Side-chain changes in a nanobody against a DUF4214 protein

The target is a DUF4214 domain-containing protein from Thermotogales.

Target sequence: MEELKAIASACITDNRIYEIVYTISRMSEGDLQNFRSKVVGYFMARNSPEDMEAYKFYKIILEDENAKKVLELYEEIKNRKGQ

Starting nanobody, numbered sequentially along the chain: QVQLVESGGGLVQPGGSLRLSCAASGFTIGSNEDLIIGWFRQAPGQGLEAVAAITVSTNTKYYADSVKGRFTISRDNSKNTLYLQMNSLRAEDTAVYYCAAKIYDPDDSRTVKTYWGQGTLVTVSS

Structure prediction before any mutation:
């Protein structure tokens, strides 16, 4: 839960993070499974701190409908600020 | 000290099968601290290619398009060993195969490091 709130806040400040989360939220179950595999393949040879932070992000957002949960939190945060 | 030791390479005819093993020591496959473990290969005159990988925590598997449906990655945590079952082998599969583990450094749990085996040669030829 605290990780999801952090990601939602990042979506507010960085539109590229929002676009990634939005794209994932629209994937079918089959597309998600394929994308999870591609994420593993992409990060297996990468060692930089930035890559490891990116890998941790994908581990969270690709599971348990977390992309949709993050977008719900994102909208709640935006609605409070819009007042 | 982390070590990865490959075995199971050799000469095989096209259409044949081989099973590669990677015995790990200095860390436990399946621990919360491992991230990704897998196989790379390097054919003569070519760059290094990721072949297959597995995450321990979610059991997510990756296969290169060139090996999907023919190769199977698996692990046996009780033997601390990673496997690659290679079926329907082709001449293009000829390469040195390396086991690699991306894990947190046993000496500094905040640092991620990749450990490599010595490689095992697979030759697919008539």
């Amino acid at each position: 839960m605290e990780e999801l709130k952090a990601i939602a806040s990042a979506c507010i400040t960085d539109n590229r993070i929002y676009e990634i989360v939005y794209t994932i939220s629209r994937m079918s179950e089959g597309d998600l499974q394929n994308f999870r595999s591609k994420v593993v393949g992409y990060f297996m040879a990468r060692n930089s701190p930035e890559d490891m932070e990116a890998y941790k992000f994908y581990k969270i957002i690709l599971e348990d409908e977390n992309a949709k949960k993050v977008l719900e939190l994102y909208e709640e945060i935006k609605n409070r600020k819009g007042q | 000290q982390v070590q990865l030791v490959e075995s199971g390479g050799g000469l095989v005819q096209p259409g044949g099968s081989l099973r590669l093993s990677c015995a790990a020591s200095g860390f436990t496959i399946g621990s919360n601290e491992d991230l990704i473990i897998g196989w790379f290969r390097q054919a003569p005159g070519q760059g290094l290619e990721a072949v297959a990988a597995i995450t321990v925590s979610t059991n997510t598997k990756y296969y290169a398009d060139s090996v999907k449906g023919r190769f199977t990655i698996s692990r046996d945590n009780s033997k601390n060993t990673l496997y690659l079952q290679m079926n329907s082998l082709r001449a293009e599969d000829t390469a040195v195969y390396y086991c690699a583990a991306k894990i947190y450094d046993p000496d500094d749990s905040r640092t991620v490091k990749t450990y490599w085996g010595q490689g095992t040669l697979v030759t697919v030829s008539s």

All structures and outcomes here are computed predictions, not laboratory measurements.

In the first trial, T60→V is predicted to make the nanobody neither a tighter nor a looser binder. Threonine and valine are similar in shape, and at this CDR2 position both rest against target R36 and V40, so the hydroxyl appears to matter little. The starting design remains the parent sequence, the best so far, on which the next change is made.

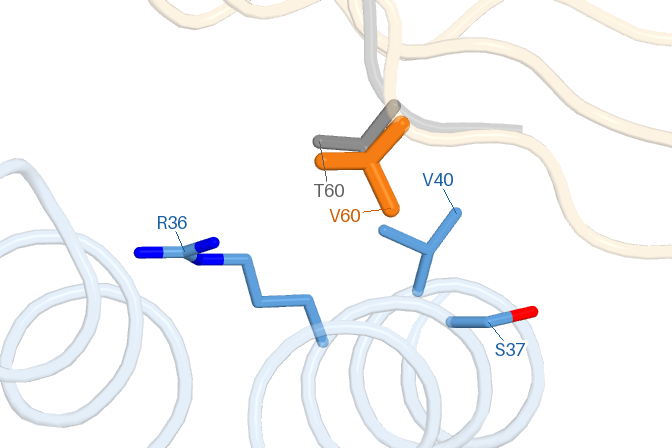
T60→V beside target R36, S37 and V40, with the old side chain gray, the new one orange and target residues blue. These views use one predicted model apiece and draw its polar contacts as dashes; a bond that most other predictions lack is treated as absent in the text.

The predicted grip of the A53→T variant loosens. In CDR2, A53 touches target M44, whereas the threonine variant cannot be placed reliably on the target. A branched side chain may be too large for this space, and alanine stays.

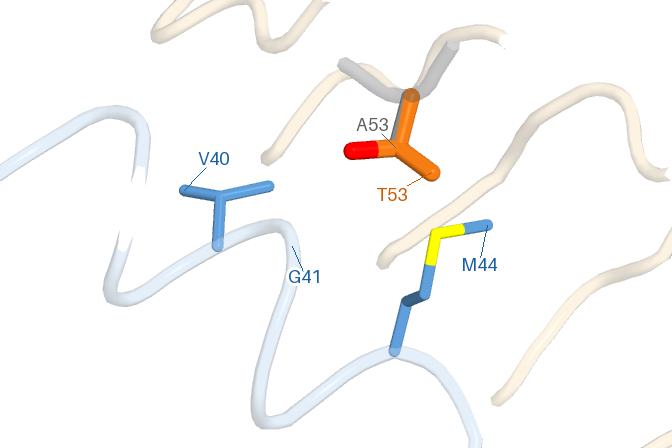
A53→T laid onto the earlier design's pose, near target V40, G41 and M44.

The double change D105→Y + P106→D, in CDR3, is classed by the prediction as affinity-enhancing. Neither old residue contacts the target steadily, nor does Y105, but D106 forms a salt bridge with target K56 while lying near the like-charged target E53. Elsewhere, binder E33 gains a backbone hydrogen bond to target K59, binder D34 meets target K56, and binder Y104 hydrogen-bonds to target E53. This trial alone cannot divide the credit, and both changes enter the parent sequence.

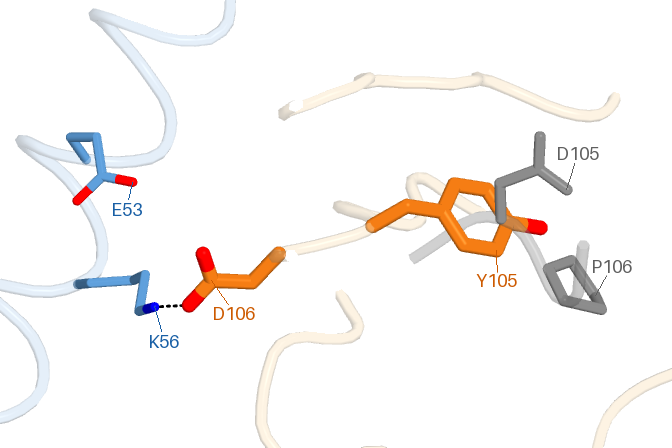
D105→Y + P106→D near target E53 and K56, with the old binder laid onto the new pose.

With K102→Y, the modelled complex seems more loosely bound. The CDR3 lysine hydrogen-bonds to target N47 and the backbone of target M44 and R46, and lies along target M44 and M52. Tyrosine touches target M44, A45 and N47 but keeps only the hydrogen bond to M44. Its rigid ring probably cannot reach all the partners of a flexible, charged side chain, so lysine is retained.

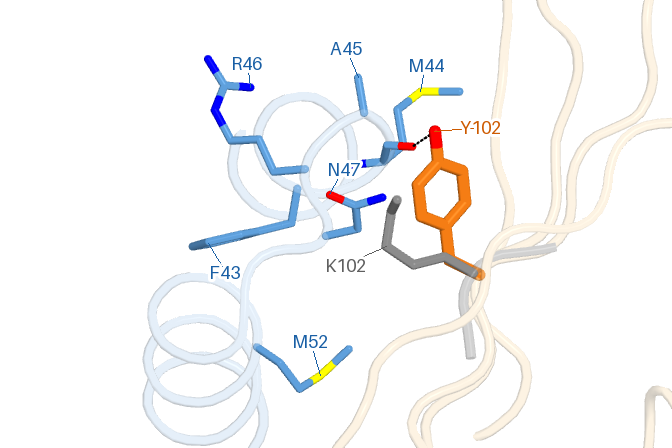
K102→Y among target F43, M44, A45, R46, N47 and M52.

A100→I + R110→S is expected to make a looser binder than the parent sequence. Both sites lie in CDR3, where residue 100 only grazes target M44 in either form. R110 makes a salt bridge with target E53, whereas serine merely brushes target M52 and K56. The lost charge pair is a plausible cause, though the isoleucine may contribute. Neither change is kept.

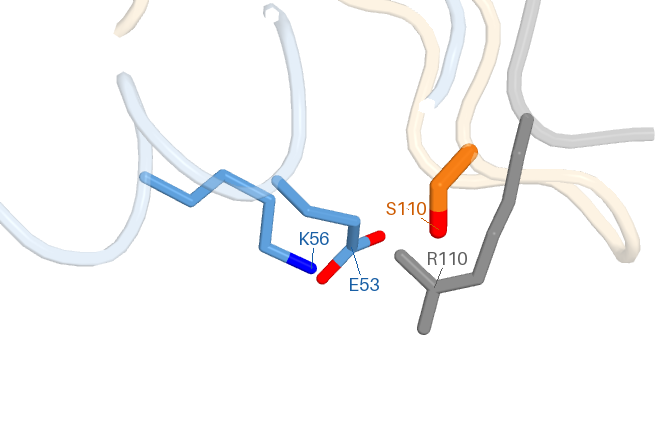
R110→S beside target E53 and K56.

The computed grip of the Y62→Q variant loosens. Both side chains reach from CDR2 to target S37, V40 and G41, but a flat ring probably covers this stretch of helix better, since glycine leaves the backbone exposed. Binder K102 also loses its hydrogen bond to target M44. Tyrosine stays.

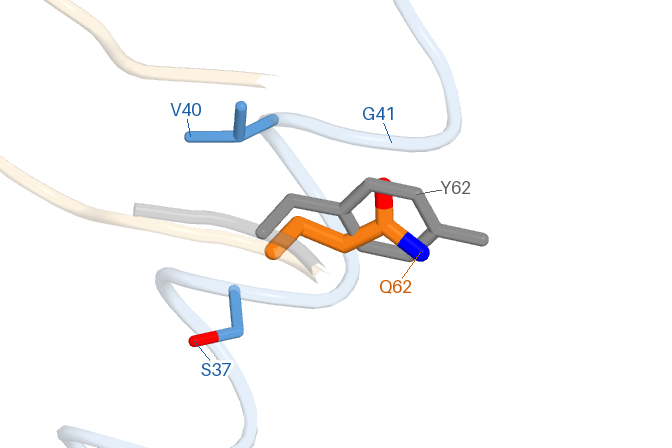
Y62→Q against target S37, V40 and G41.

The Y104→H change is predicted to be affinity-reducing. This CDR3 tyrosine spans target P49, M52, E53 and K56 and hydrogen-bonds to E53, while histidine touches only M52. The smaller ring apparently lacks the reach to cover this surface, and it is set aside.

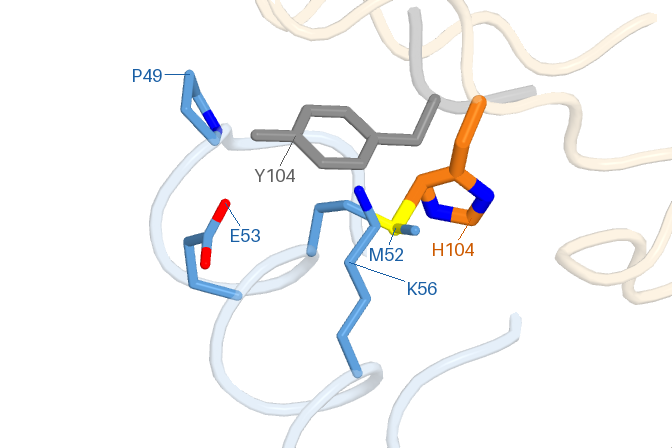
Y104→H with target P49, M52, E53 and K56.

With S57→G + D106→S, the modelled complex seems just as tightly bound. Glycine removes a glancing CDR2 contact with target K59, and S106 only skims target K56, giving up both the salt bridge and the repulsion from target E53. Those electrostatic effects may roughly cancel. The parent sequence is unchanged.

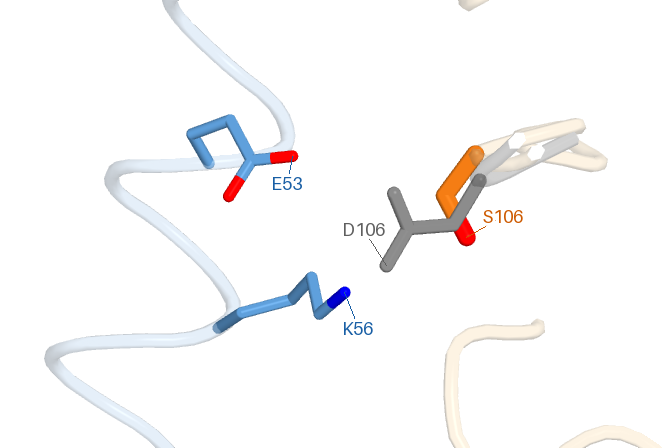
D106→S near target E53 and K56.

Y62→P + Y104→I is predicted to make a far looser binder. The change strips one aromatic ring from the patch around target G41 and another from that around target M52, and no reliable binding arrangement emerges. Proline may also distort the CDR2 backbone. The share of each substitution is unknown, and both are dropped.

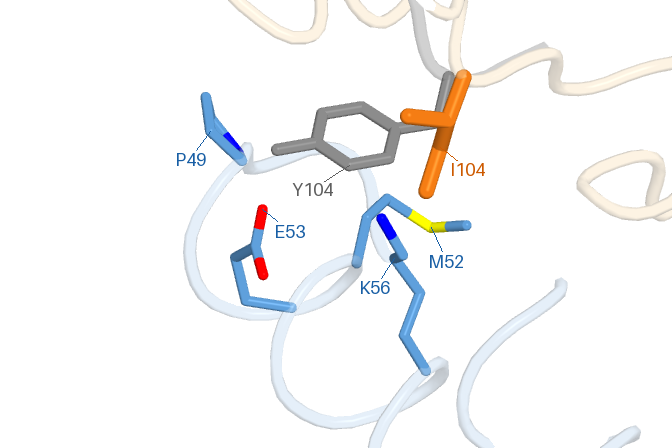
Y104→I laid onto the earlier design's pose, near target P49, M52, E53 and K56.

The predicted grip of the K102→R variant neither tightens nor loosens. Arginine still lies against target M44 and hydrogen-bonds to the target backbone, now at F43 and R46. Taken with the tyrosine result, this suggests that the site suits a long, positively charged hydrogen-bond donor. The parent sequence keeps lysine.

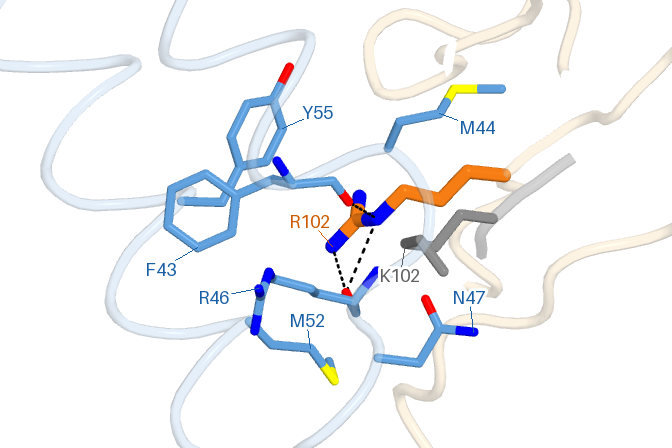
K102→R among target F43, M44, R46 and N47.

The pair I36→Y + K61→Y is computed to be strongly affinity-reducing. In the parent sequence, I36 of CDR1 nestles against target F43, M44 and Y55, and K61 of CDR2 makes a backbone hydrogen bond to target S37. The variant has no dependable pose. Because a backbone bond depends little on the side chain, crowding at binder position 36 is the likelier explanation, although it is not tested alone. Both changes are discarded.

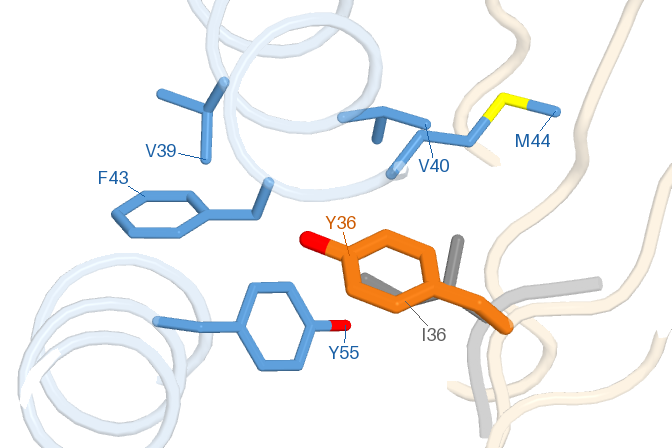
I36→Y with target V39, V40, F43, M44 and Y55.

With V112→F, the predicted complex seems more loosely bound. Valine, in CDR3, fits against target N47, P49 and M52, while phenylalanine retains only M52. Binder K102 and Y104 lose contacts too, as though the bulky ring displaces its neighbors. Valine is kept.

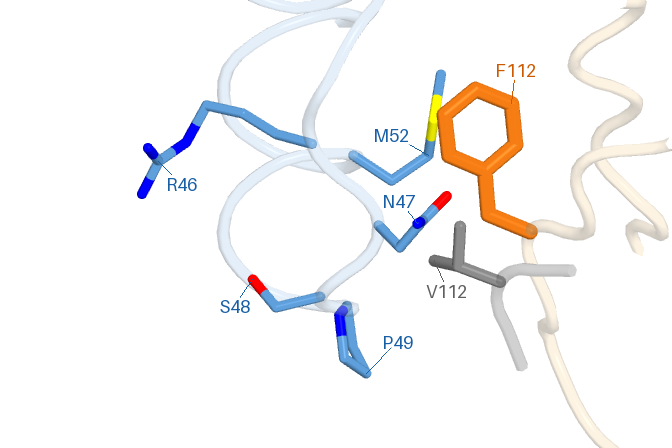
V112→F near target N47, S48, P49 and M52.

D106→P is expected to leave binding neither tighter nor looser. Restoring the original proline removes both the attraction to target K56 and the repulsion from target E53. This variant differs from the start only by D105→Y, which therefore probably accounts for the earlier gain, although direct contacts do not explain how. The parent sequence retains D106.

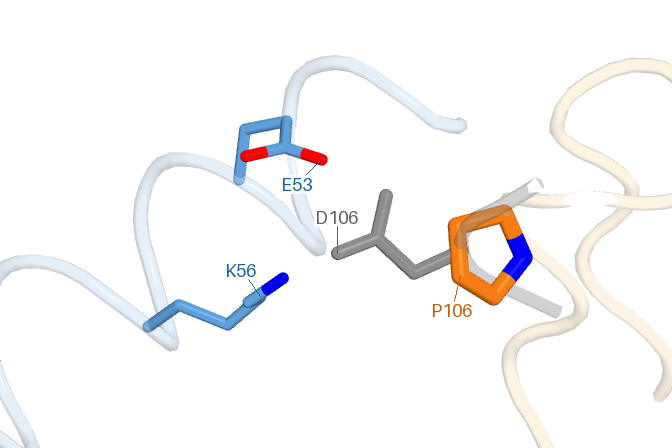
D106→P beside target E53 and K56.

The modelled grip of the T60→F variant tightens. Threonine touches target R36 and V40, whereas phenylalanine keeps R36 and extends to target L62 and E63. Binder T55 also gains contact with target Y55, and binder T58 with target K59. Since valine made no appreciable difference here, the size and flat face of the ring probably matter more than hydrophobicity alone. F60 joins the parent sequence.

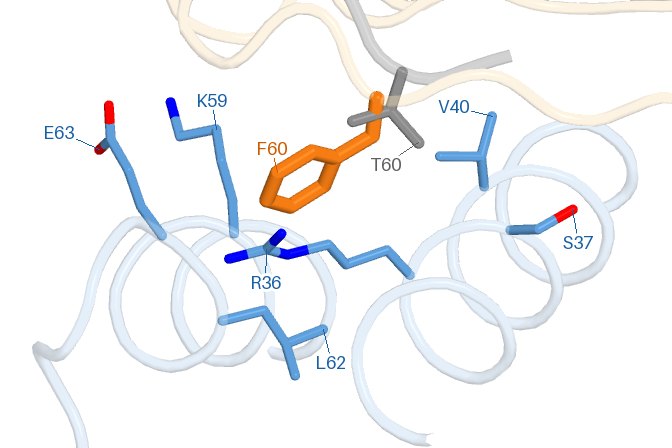
T60→F among target R36, V40, K59, L62 and E63.

The prediction classes L35→S + F60→I as strongly affinity-reducing. Isoleucine falls back onto target R36 and V40, and the neighboring contacts that came with phenylalanine disappear. Residue 35 of CDR1 hardly meets target Y55 in either form, but serine might weaken support for that loop, so the loss cannot be assigned to F60→I alone. Neither change is carried forward.

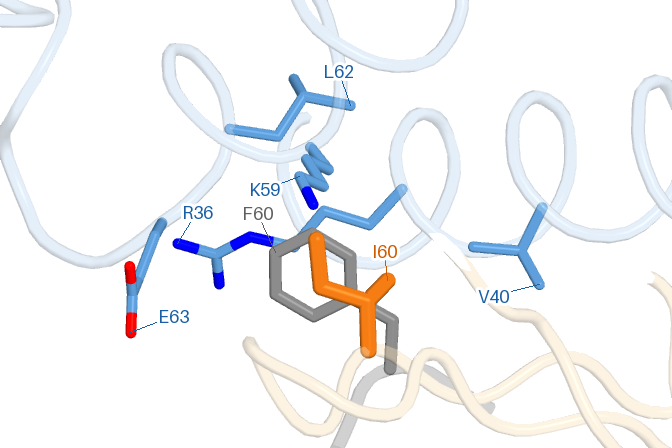
F60→I with target R36, V40, K59, L62 and E63.

With T58→A + T114→Y, the computed complex seems far more loosely bound. Alanine gives up the CDR2 threonine's contacts with target K59 and E63. In CDR3, Y114 leans on target N47 and bonds to the backbone of target M44, but the hydrogen bonds to N47 from binder T114 and K102 are lost. Either site could be responsible, and both threonines stay.

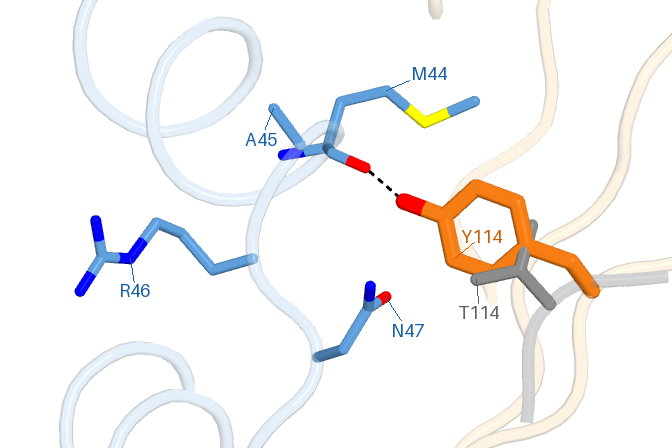
T114→Y beside target M44, A45, R46 and N47.

T55→L is predicted to make a tighter binder than the parent sequence. This CDR2 threonine contacts target V40 and Y55, while leucine lies against target Y55 and K59, where its longer hydrocarbon side chain plausibly suits the ring and the lysine's nonpolar stem. Binder D34 now touches and hydrogen-bonds to target Y55, although binder E33 and T58 lose their contacts with target K59. L55 is adopted.

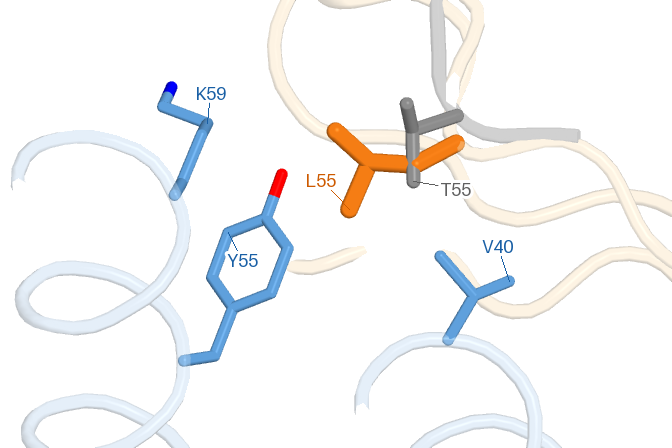
T55→L against target V40, Y55 and K59.

The best design overall carries T55→L + T60→F + D105→Y + P106→D. Its interface is modelled with confidence, and it is predicted to bind far more tightly than the start.

Final sequence: QVQLVESGGGLVQPGGSLRLSCAASGFTIGSNEDLIIGWFRQAPGQGLEAVAAILVSTNFKYYADSVKGRFTISRDNSKNTLYLQMNSLRAEDTAVYYCAAKIYYDDDSRTVKTYWGQGTLVTVSS

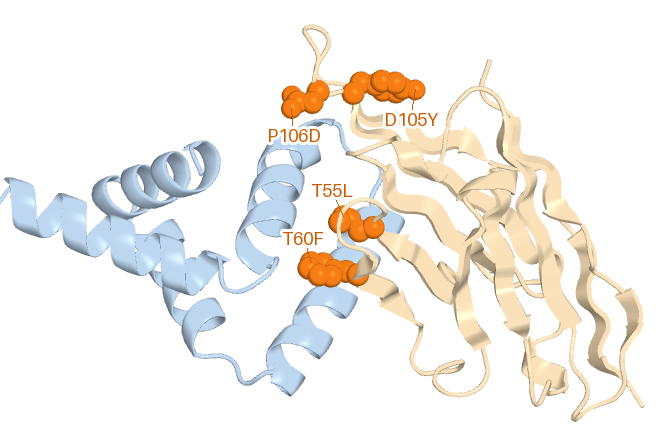
The whole final complex, with the target pale blue, the binder pale orange and side chains that differ from the start as orange spheres.

The predictions favor a binder that surrounds target M44 with closely fitting nonpolar side chains: I36, framework F40 and a small A53. In CDR2 they favor aromatic rings at position 60, reaching target R36, L62 and E63, and at position 62, covering target S37, V40 and G41. Leucine suits binder position 55, against target Y55 and K59, which binder D34 engages through a hydrogen bond and a salt bridge, respectively.

In CDR3 they favor lysine or arginine at 102 to bond with the target backbone, tyrosine at 104 and a compact valine at 112 beside target M52, and probably tyrosine over aspartate at 105. Binder position 106 is tolerant despite its salt bridge. Binder T58, R110 and T114 seem worth keeping, though the evidence comes only from paired changes. The changes to avoid are added bulk at binder positions 53, 112 and probably 36, tyrosine at 102, and smaller replacements for the aromatic side chains at 60, 62 and 104.